# Substitutions in a nanobody against an HTH merR-type protein

The target is an HTH merR-type domain-containing protein from Actinomycetes.

Target sequence: MDARFFDISDDTPVYVISVAAQLSGLHPQTLRQYDRLGLVSPGRTAGRGRLYSTRDIVLLREVQRLSQEHGINLAGIKRILELETENMRLHEEVTRLRGELAMLRALVRYELPPA

Starting nanobody, numbered sequentially along the chain: EVQLVESGGGLVQPGGSLRLSCAASGFLFRLYAMSWVRQAPGKGLEWIGKIALLGDTNYNPSLKSLVTISRDNSKNTLYLQMNSLRAEDTATYYCAVDKPTGGGYNRYGIDGLDYWGQGTTVTVSS

Backbone model:
């Protein structure tokens, strides 16, 4: 399987704002507002301005869902996304620490076993 | 806390079909690509496939005709449909978060998988 050079990741900025607006179901002005607020911030390429990734489009949809279905204001949504990021970072740290513990336990058991 | 709980395993006859579920909680499920992996008894891990954020799927070529991955973001649930099951499909089946690790291109296989479930066992017996 050797297709990875042709299969752009979800994090790669590839969509101009007009396409991202169409794919997210939002007006371009809304996308600019969300960028200004630091809620969903697209990547940049030289000379092309804002480029959105697939992940950014899903984030745009999620922001709108939280606003419309749960009535959460944009400040609250921004805080939710920040907490999600921290939650995932903490789980990565726990995974790393568990790996270190497993390695240390293996080193302790490396001495002569009783039988 | 991040949890992935697989279910739907059990005993099935050869040629049968089975649908596995993976219930996710403790994170914003719809923001992550998800993968299925299996491990037959005495064998290594075998990547089955992944489903991306917008529903695009990629499969292990050796399994592509036998499996279908889907997701329901409203239920925070990942699915694996398996058809025409054979004895060699006997394994423990795991779901995992398929986090991007950089690079700009998708990675296939078990690299970059995180937050694994405990697994559900499928036995195909004749």
């Amino acid at each position: 399987m050797d297709a990875r050079f042709f299969d752009i990741s979800d994090d790669t900025p590839v969509y101009v704002i007009s396409v991202a607006a169409q794919l997210s179901g939002l007006h371009p002005q809304t996308l600019r507002q969300y960028d200004r607020l630091g809620l969903v911030s697209p990547g940049r390429t030289a000379g092309r301005g804002r480029l959105y990734s697939t992940r950014d489009i899903v984030l745009l949809r999620e922001v709108q869902r939280l606003s419309q279905e749960h009535g959460i204001n944009l400040a609250g949504i921004k805080r939710i996304l920040e907490l999600e990021t921290e939650n995932m970072r903490l789980h990565e740290e726990v995974t790393r620490l568990r790996g270190e513990l497993a390695m240390l336990r293996a080193l302790v058991r490396y001495e002569l076993p009783p039988a | 806390e991040v949890q992935l709980v697989e279910s739907g395993g059990g005993l099935v006859q050869p040629g049968g079909s089975l649908r596995l579920s993976c219930a996710a909680s403790g994170f914003l499920f719809r923001l992550y690509a998800m993968s299925w992996v299996r491990q037959a008894p005495g064998k290594g891990l075998e990547w089955i496939g992944k489903i991306a954020l917008l529903g695009d799927t990629n499969y292990n070529p050796s399994l592509k005709s036998l499996v279908t991955i889907s997701r329901d973001n409203s239920k925070n649930t990942l699915y694996l449909q398996m058809n025409s099951l054979r004895a060699e499909d006997t394994a423990t089946y795991y779901c995992a978060v398929d986090k991007p690790t950089g690079g700009g291109y998708n990675r296939y296989g078990i690299d970059g998988l995180d937050y694994w479930g405990q697994g559900t066992t499928v036995t195909v017996s004749s």

All structures and binding effects described here are computed, not measured.

## Histidine in place of Leu53, aspartate in place of Asn106

Would swapping the starting design for this double variant improve our binder?

Result: No, a large setback is predicted. Originally, Leu53 in CDR2 touches target Asp10, Arg55 and Val58, while Asn106 in CDR3 hydrogen-bonds to target Asp7. The variant cannot be placed reliably. Aspartate may repel Asp7, but either substitution could be responsible.

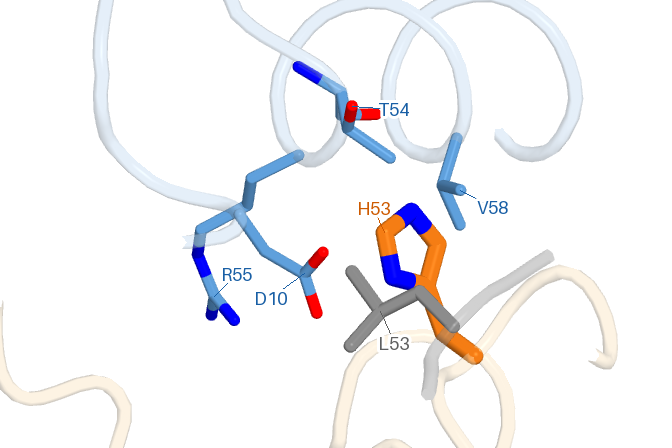
Histidine (orange) in place of Leu53 (gray), overlaid on the earlier pose, with target Asp10, Arg55 and Val58 (blue). Only one of the repeated predictions is pictured each time, with dashes for its possible hydrogen bonds; the text counts only contacts that most of the models share.

## Phenylalanine in place of Leu31

Following this CDR1 substitution, how does the binder compare with the starting design?

Result: It is predicted to bind worse. Leu31 rests against the target's helical Val58 and Leu59, its backbone hydrogen-bonded to target Arg55. Phenylalanine leaves the pose uncertain, perhaps because its ring fits poorly.

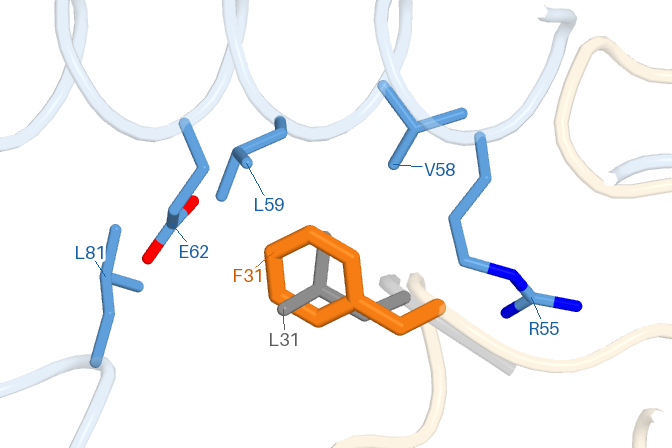
Phenylalanine in place of Leu31, with target Arg55, Val58 and Leu59.

## Methionine in place of Leu31, leucine in place of Pro100

Does this variant hold the target more tightly?

Result: Seemingly not; its modelled grip loosens. Leu31 meets the target helix and Pro100 touches target Asp11, but the variant has no dependable pose. Losing either leucine's branched shape or proline's rigidity might matter.

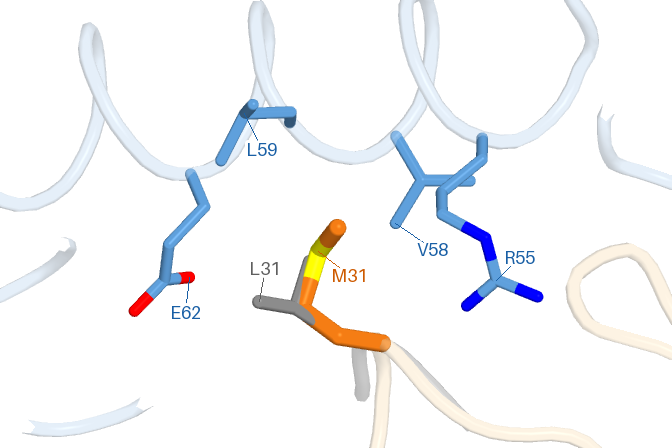
Methionine in place of Leu31, with target Arg55, Val58 and Leu59.

## Tyrosine in place of Leu53

Does tyrosine here make the nanobody bind better?

Result: No, predicted binding stays about the same. Tyrosine keeps leucine's contact with target Val58 but not Asp10 or Arg55. Binder Leu31 gains contact with target Glu62, possibly compensating. The starting design remains the current lead.

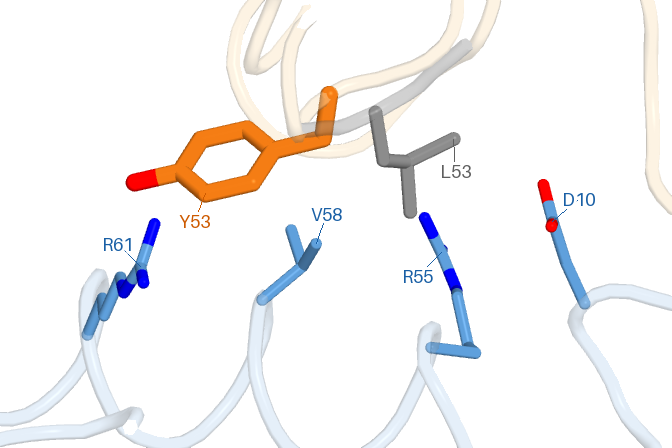
Tyrosine in place of Leu53, with target Asp10, Arg55 and Val58.

## Serine in place of Tyr115

What does this CDR3 substitution do to binding?

Result: Predicted binding strengthens, making this the current lead. Tyrosine lies along target Met88, His91 and Glu92, whereas serine simply hydrogen-bonds to His91. Binder Pro100 moves its contact from target Asp11 to Arg55, and binder Thr101 gains a backbone hydrogen bond to Asp11. The smaller residue may let CDR3 settle better.

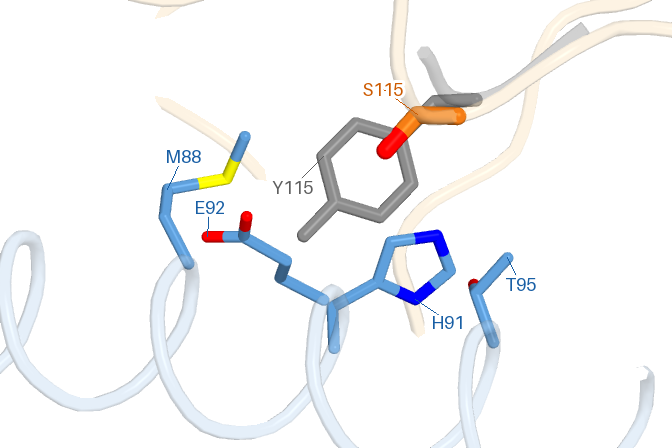
Serine in place of Tyr115, with target Met88, His91 and Glu92.

## Lysine in place of Tyr32

Would adopting this variant improve on the current lead?

Result: No, it is a major predicted setback. Tyr32 hydrogen-bonds to target Glu84 and leans against target Met88. Lysine could in principle pair with the glutamate, yet no trustworthy pose emerges, suggesting that the aromatic ring matters.

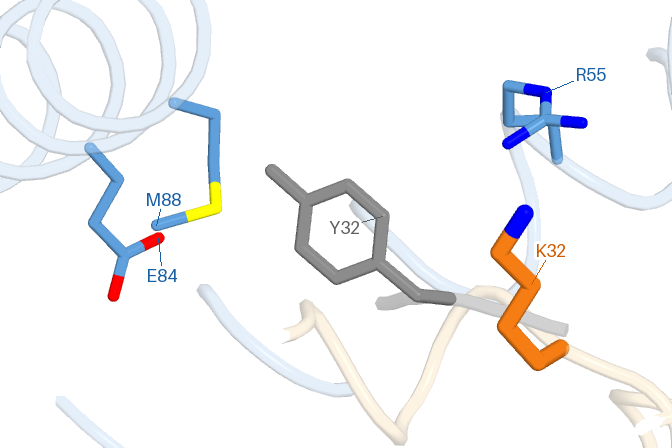
Lysine in place of Tyr32, with target Glu84 and Met88.

## Glutamate in place of Arg30

After this charge reversal, how does the binder compare with the current lead?

Result: It is expected to bind far worse. Arg30 forms a salt bridge with target Glu62 while sitting near the like-charged target Arg65. The variant's placement is unresolved, but repulsion between the new glutamate and Glu62 is plausible.

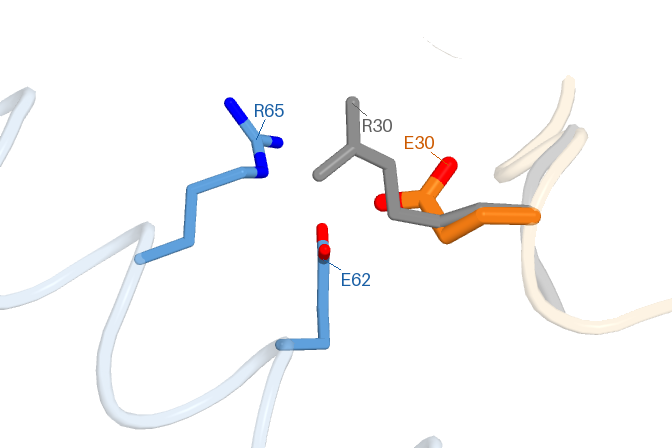
Glutamate in place of Arg30, overlaid on the earlier pose, with target Glu62 and Arg65.

## Isoleucine in place of Leu28, asparagine in place of Lys99

Does this pair tighten the binder's hold?

Result: Seemingly not; the computed grip loosens sharply. Isoleucine preserves leucine's contacts with target Glu84, but asparagine gives up lysine's salt bridge to target Glu92. The pose shifts, and CDR3 loses hydrogen bonds to target Asp7 and Thr12. Neither substitution can be blamed alone.

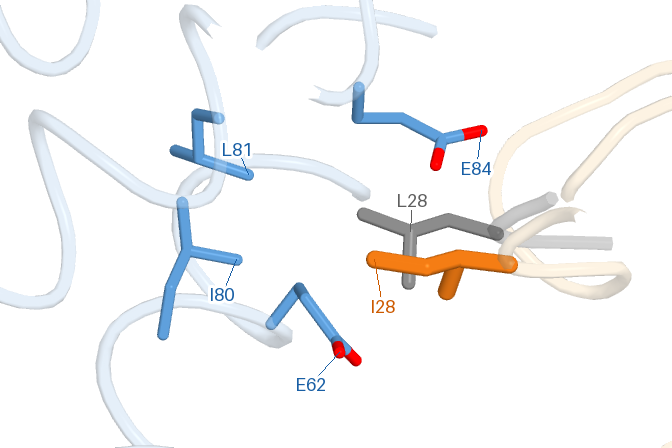
Isoleucine in place of Leu28, with target Glu62, Ile80 and Glu84.

## Valine in place of Arg30

Does valine here improve binding?

Result: Yes, predicted binding goes up, and this becomes the current lead. Valine trades the salt bridge with target Glu62 for nonpolar contact with target Val58, and removes a positive charge beside target Arg65. The bridge thus looks dispensable, so glutamate's setback more likely reflects its negative charge.

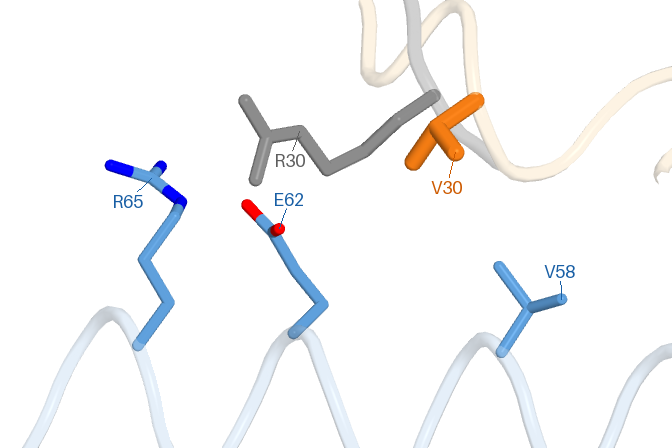
Valine in place of Arg30, with target Val58, Glu62 and Arg65.

## Tyrosine in place of Asn106

What consequence does this substitution have for binding?

Result: Predicted binding becomes much weaker. Tyrosine keeps the backbone pairing with target Asp7 but exchanges the side-chain hydrogen bond there for one to target Asp10. Binder Thr101 loses hydrogen bonds to target Ser9 and Asp11, suggesting that the bulky ring disturbs the neighbouring fit.

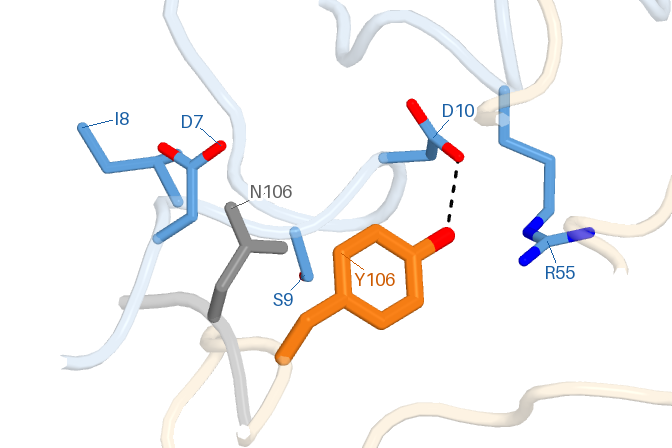
Tyrosine in place of Asn106, with target Asp7, Ser9 and Asp10.

## Arginine in place of Leu28, histidine in place of Ala52

Would switching to this double variant give us a better binder?

Result: Yes, an improvement is predicted, and both substitutions join the current lead. Leu28 touches target Glu84, whereas arginine forms salt bridges with target Glu62 and Glu84 and reaches Leu66, despite nearby Arg65. Ala52 only grazes target Asp10, whereas histidine hydrogen-bonds to it. Either or both may supply the gain.

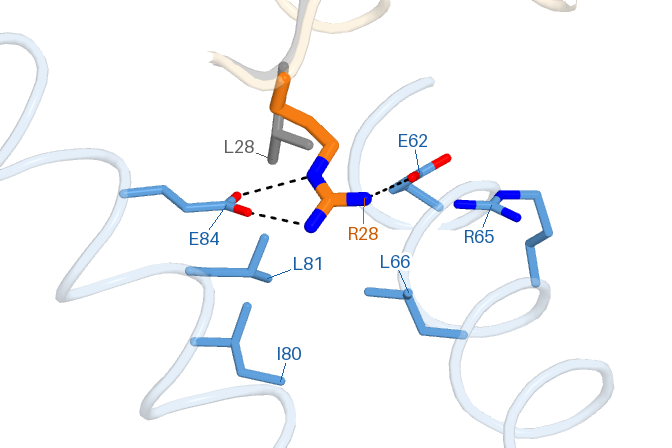
Arginine in place of Leu28, with target Glu62, Arg65, Leu66 and Glu84.

## Arginine in place of Leu53, leucine in place of Asn106

How does this variant compare with the current lead?

Result: It is predicted to bind far worse. Leu53 contacts target Asp10, Arg55 and Val58, and Asn106 lies against target Asp7. No convincing pose remains to explain the drop, though arginine might repel Arg55 and leucine may suit Asp7 poorly.

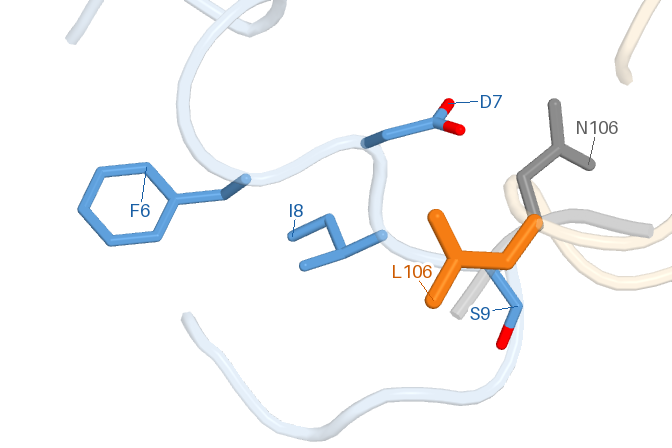
Leucine in place of Asn106, overlaid on the earlier pose, with target Asp7, Ile8 and Ser9.

## Threonine in place of Ser115

Does the threonine variant hold on more tightly?

Result: Seemingly not; its modelled grip stays similar. In the current lead, serine only brushes target Met88 and His91. Threonine, larger by a methyl group, makes fuller contact with His91 without evident benefit, so serine stays.

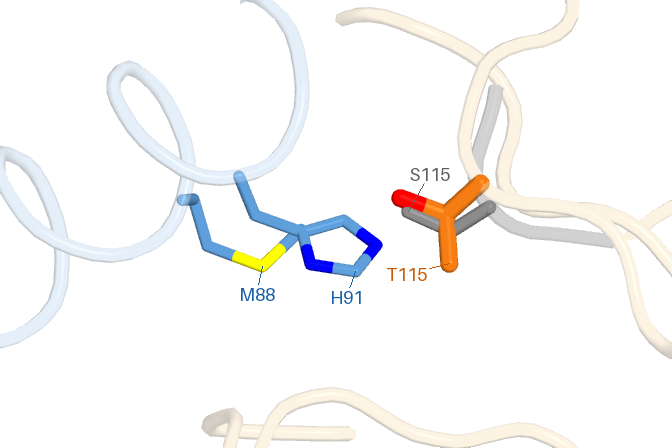
Threonine in place of Ser115, with target Met88 and His91.

## Leucine in place of Thr101

Does leucine at this CDR3 position help binding?

Result: No, predicted binding is worse. Threonine hydrogen-bonds to target Ser9 and Asp11, while leucine finds no lasting contact. Binder Gly102 and Gly103 also lose backbone hydrogen bonds to that loop. A salt bridge gained between binder Lys99 and target Glu92 apparently cannot compensate.

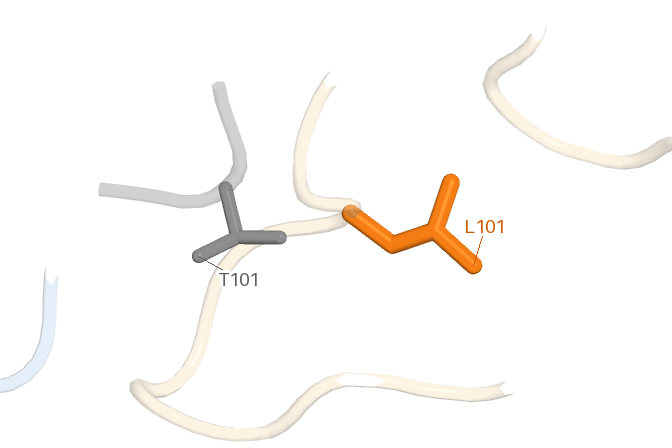
Leucine in place of Thr101, with the old binder overlaid on the new pose.

## Isoleucine in place of Leu31, proline in place of Tyr105

What effect does this pair have on binding?

Result: Computed binding weakens. Isoleucine retains target Arg55 and Leu59 but loses Val58. Tyr105 skims target Phe6 through Ser9, while proline makes no stable contact, and binder Gly103 and Gly104 lose hydrogen bonds to Ser9. Altered branching or a constrained CDR3 could each contribute.

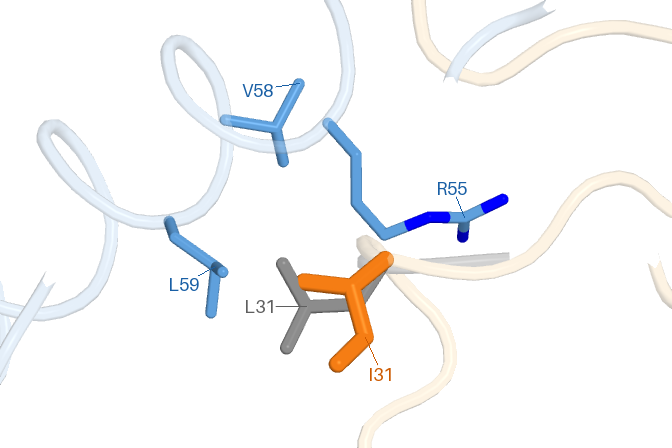
Isoleucine in place of Leu31, with target Arg55, Val58 and Leu59.

## Aspartate in place of Leu31

Would trading the current lead for this variant be an improvement?

Result: No, a severe setback is predicted. Leucine sits against target Val58 and Leu59, and with aspartate the binder cannot be positioned with confidence. Burying a charge against that nonpolar patch is probably costly.

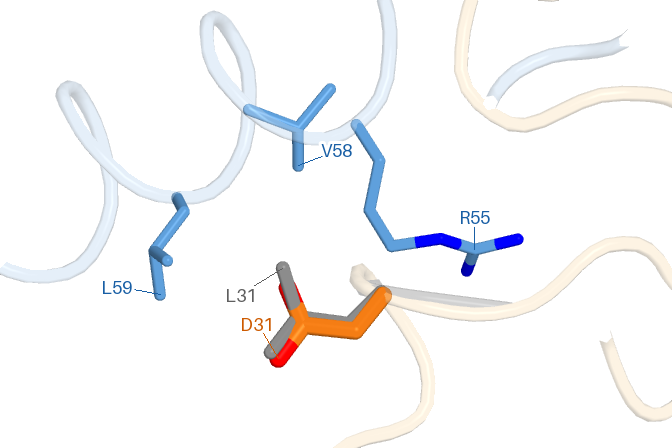
Aspartate in place of Leu31, overlaid on the earlier pose, with target Arg55, Val58 and Leu59.

## The resulting design

The best variant carries Arg28, Val30, His52 and Ser115. It is predicted to bind far better than the start, with a confidently modelled interface.

Final sequence: EVQLVESGGGLVQPGGSLRLSCAASGFRFVLYAMSWVRQAPGKGLEWIGKIHLLGDTNYNPSLKSLVTISRDNSKNTLYLQMNSLRAEDTATYYCAVDKPTGGGYNRYGIDGLDSWGQGTTVTVSS

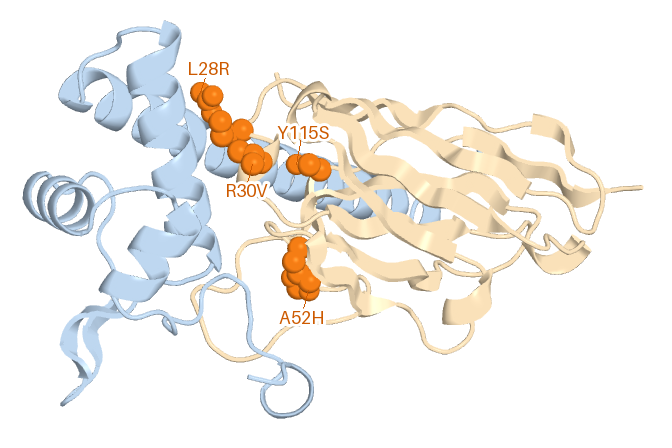
The final complex, with the target pale blue, the binder pale orange and the substituted side chains as orange spheres.

## What this target wants from a binder

On the target's helices, the predictions favor aliphatic side chains around Val58 and Leu59, supplied by binder Val30, Leu31, Leu53 and Leu54, although tyrosine is tolerated at 53. They favor aromatic Tyr32 against target Met88, which binder Phe27 also touches, and a small serine or threonine at binder position 115.

The target's loop from Asp7 to Thr12 appears to want hydrogen bonds, provided by binder Thr101, the backbone of Gly102 through Gly104, Asn106 and Tyr108. Binder Arg28 and His52 are favored as a pair, the first bridging target Glu62 and Glu84 and the second meeting target Asp10.

In the binder, the predictions argue against acidic residues at 30 or 31, phenylalanine at 31, lysine at 32, leucine at 101 and tyrosine at 106. Every variant replacing Leu31 or Asn106 fares worse, though several carry a second substitution.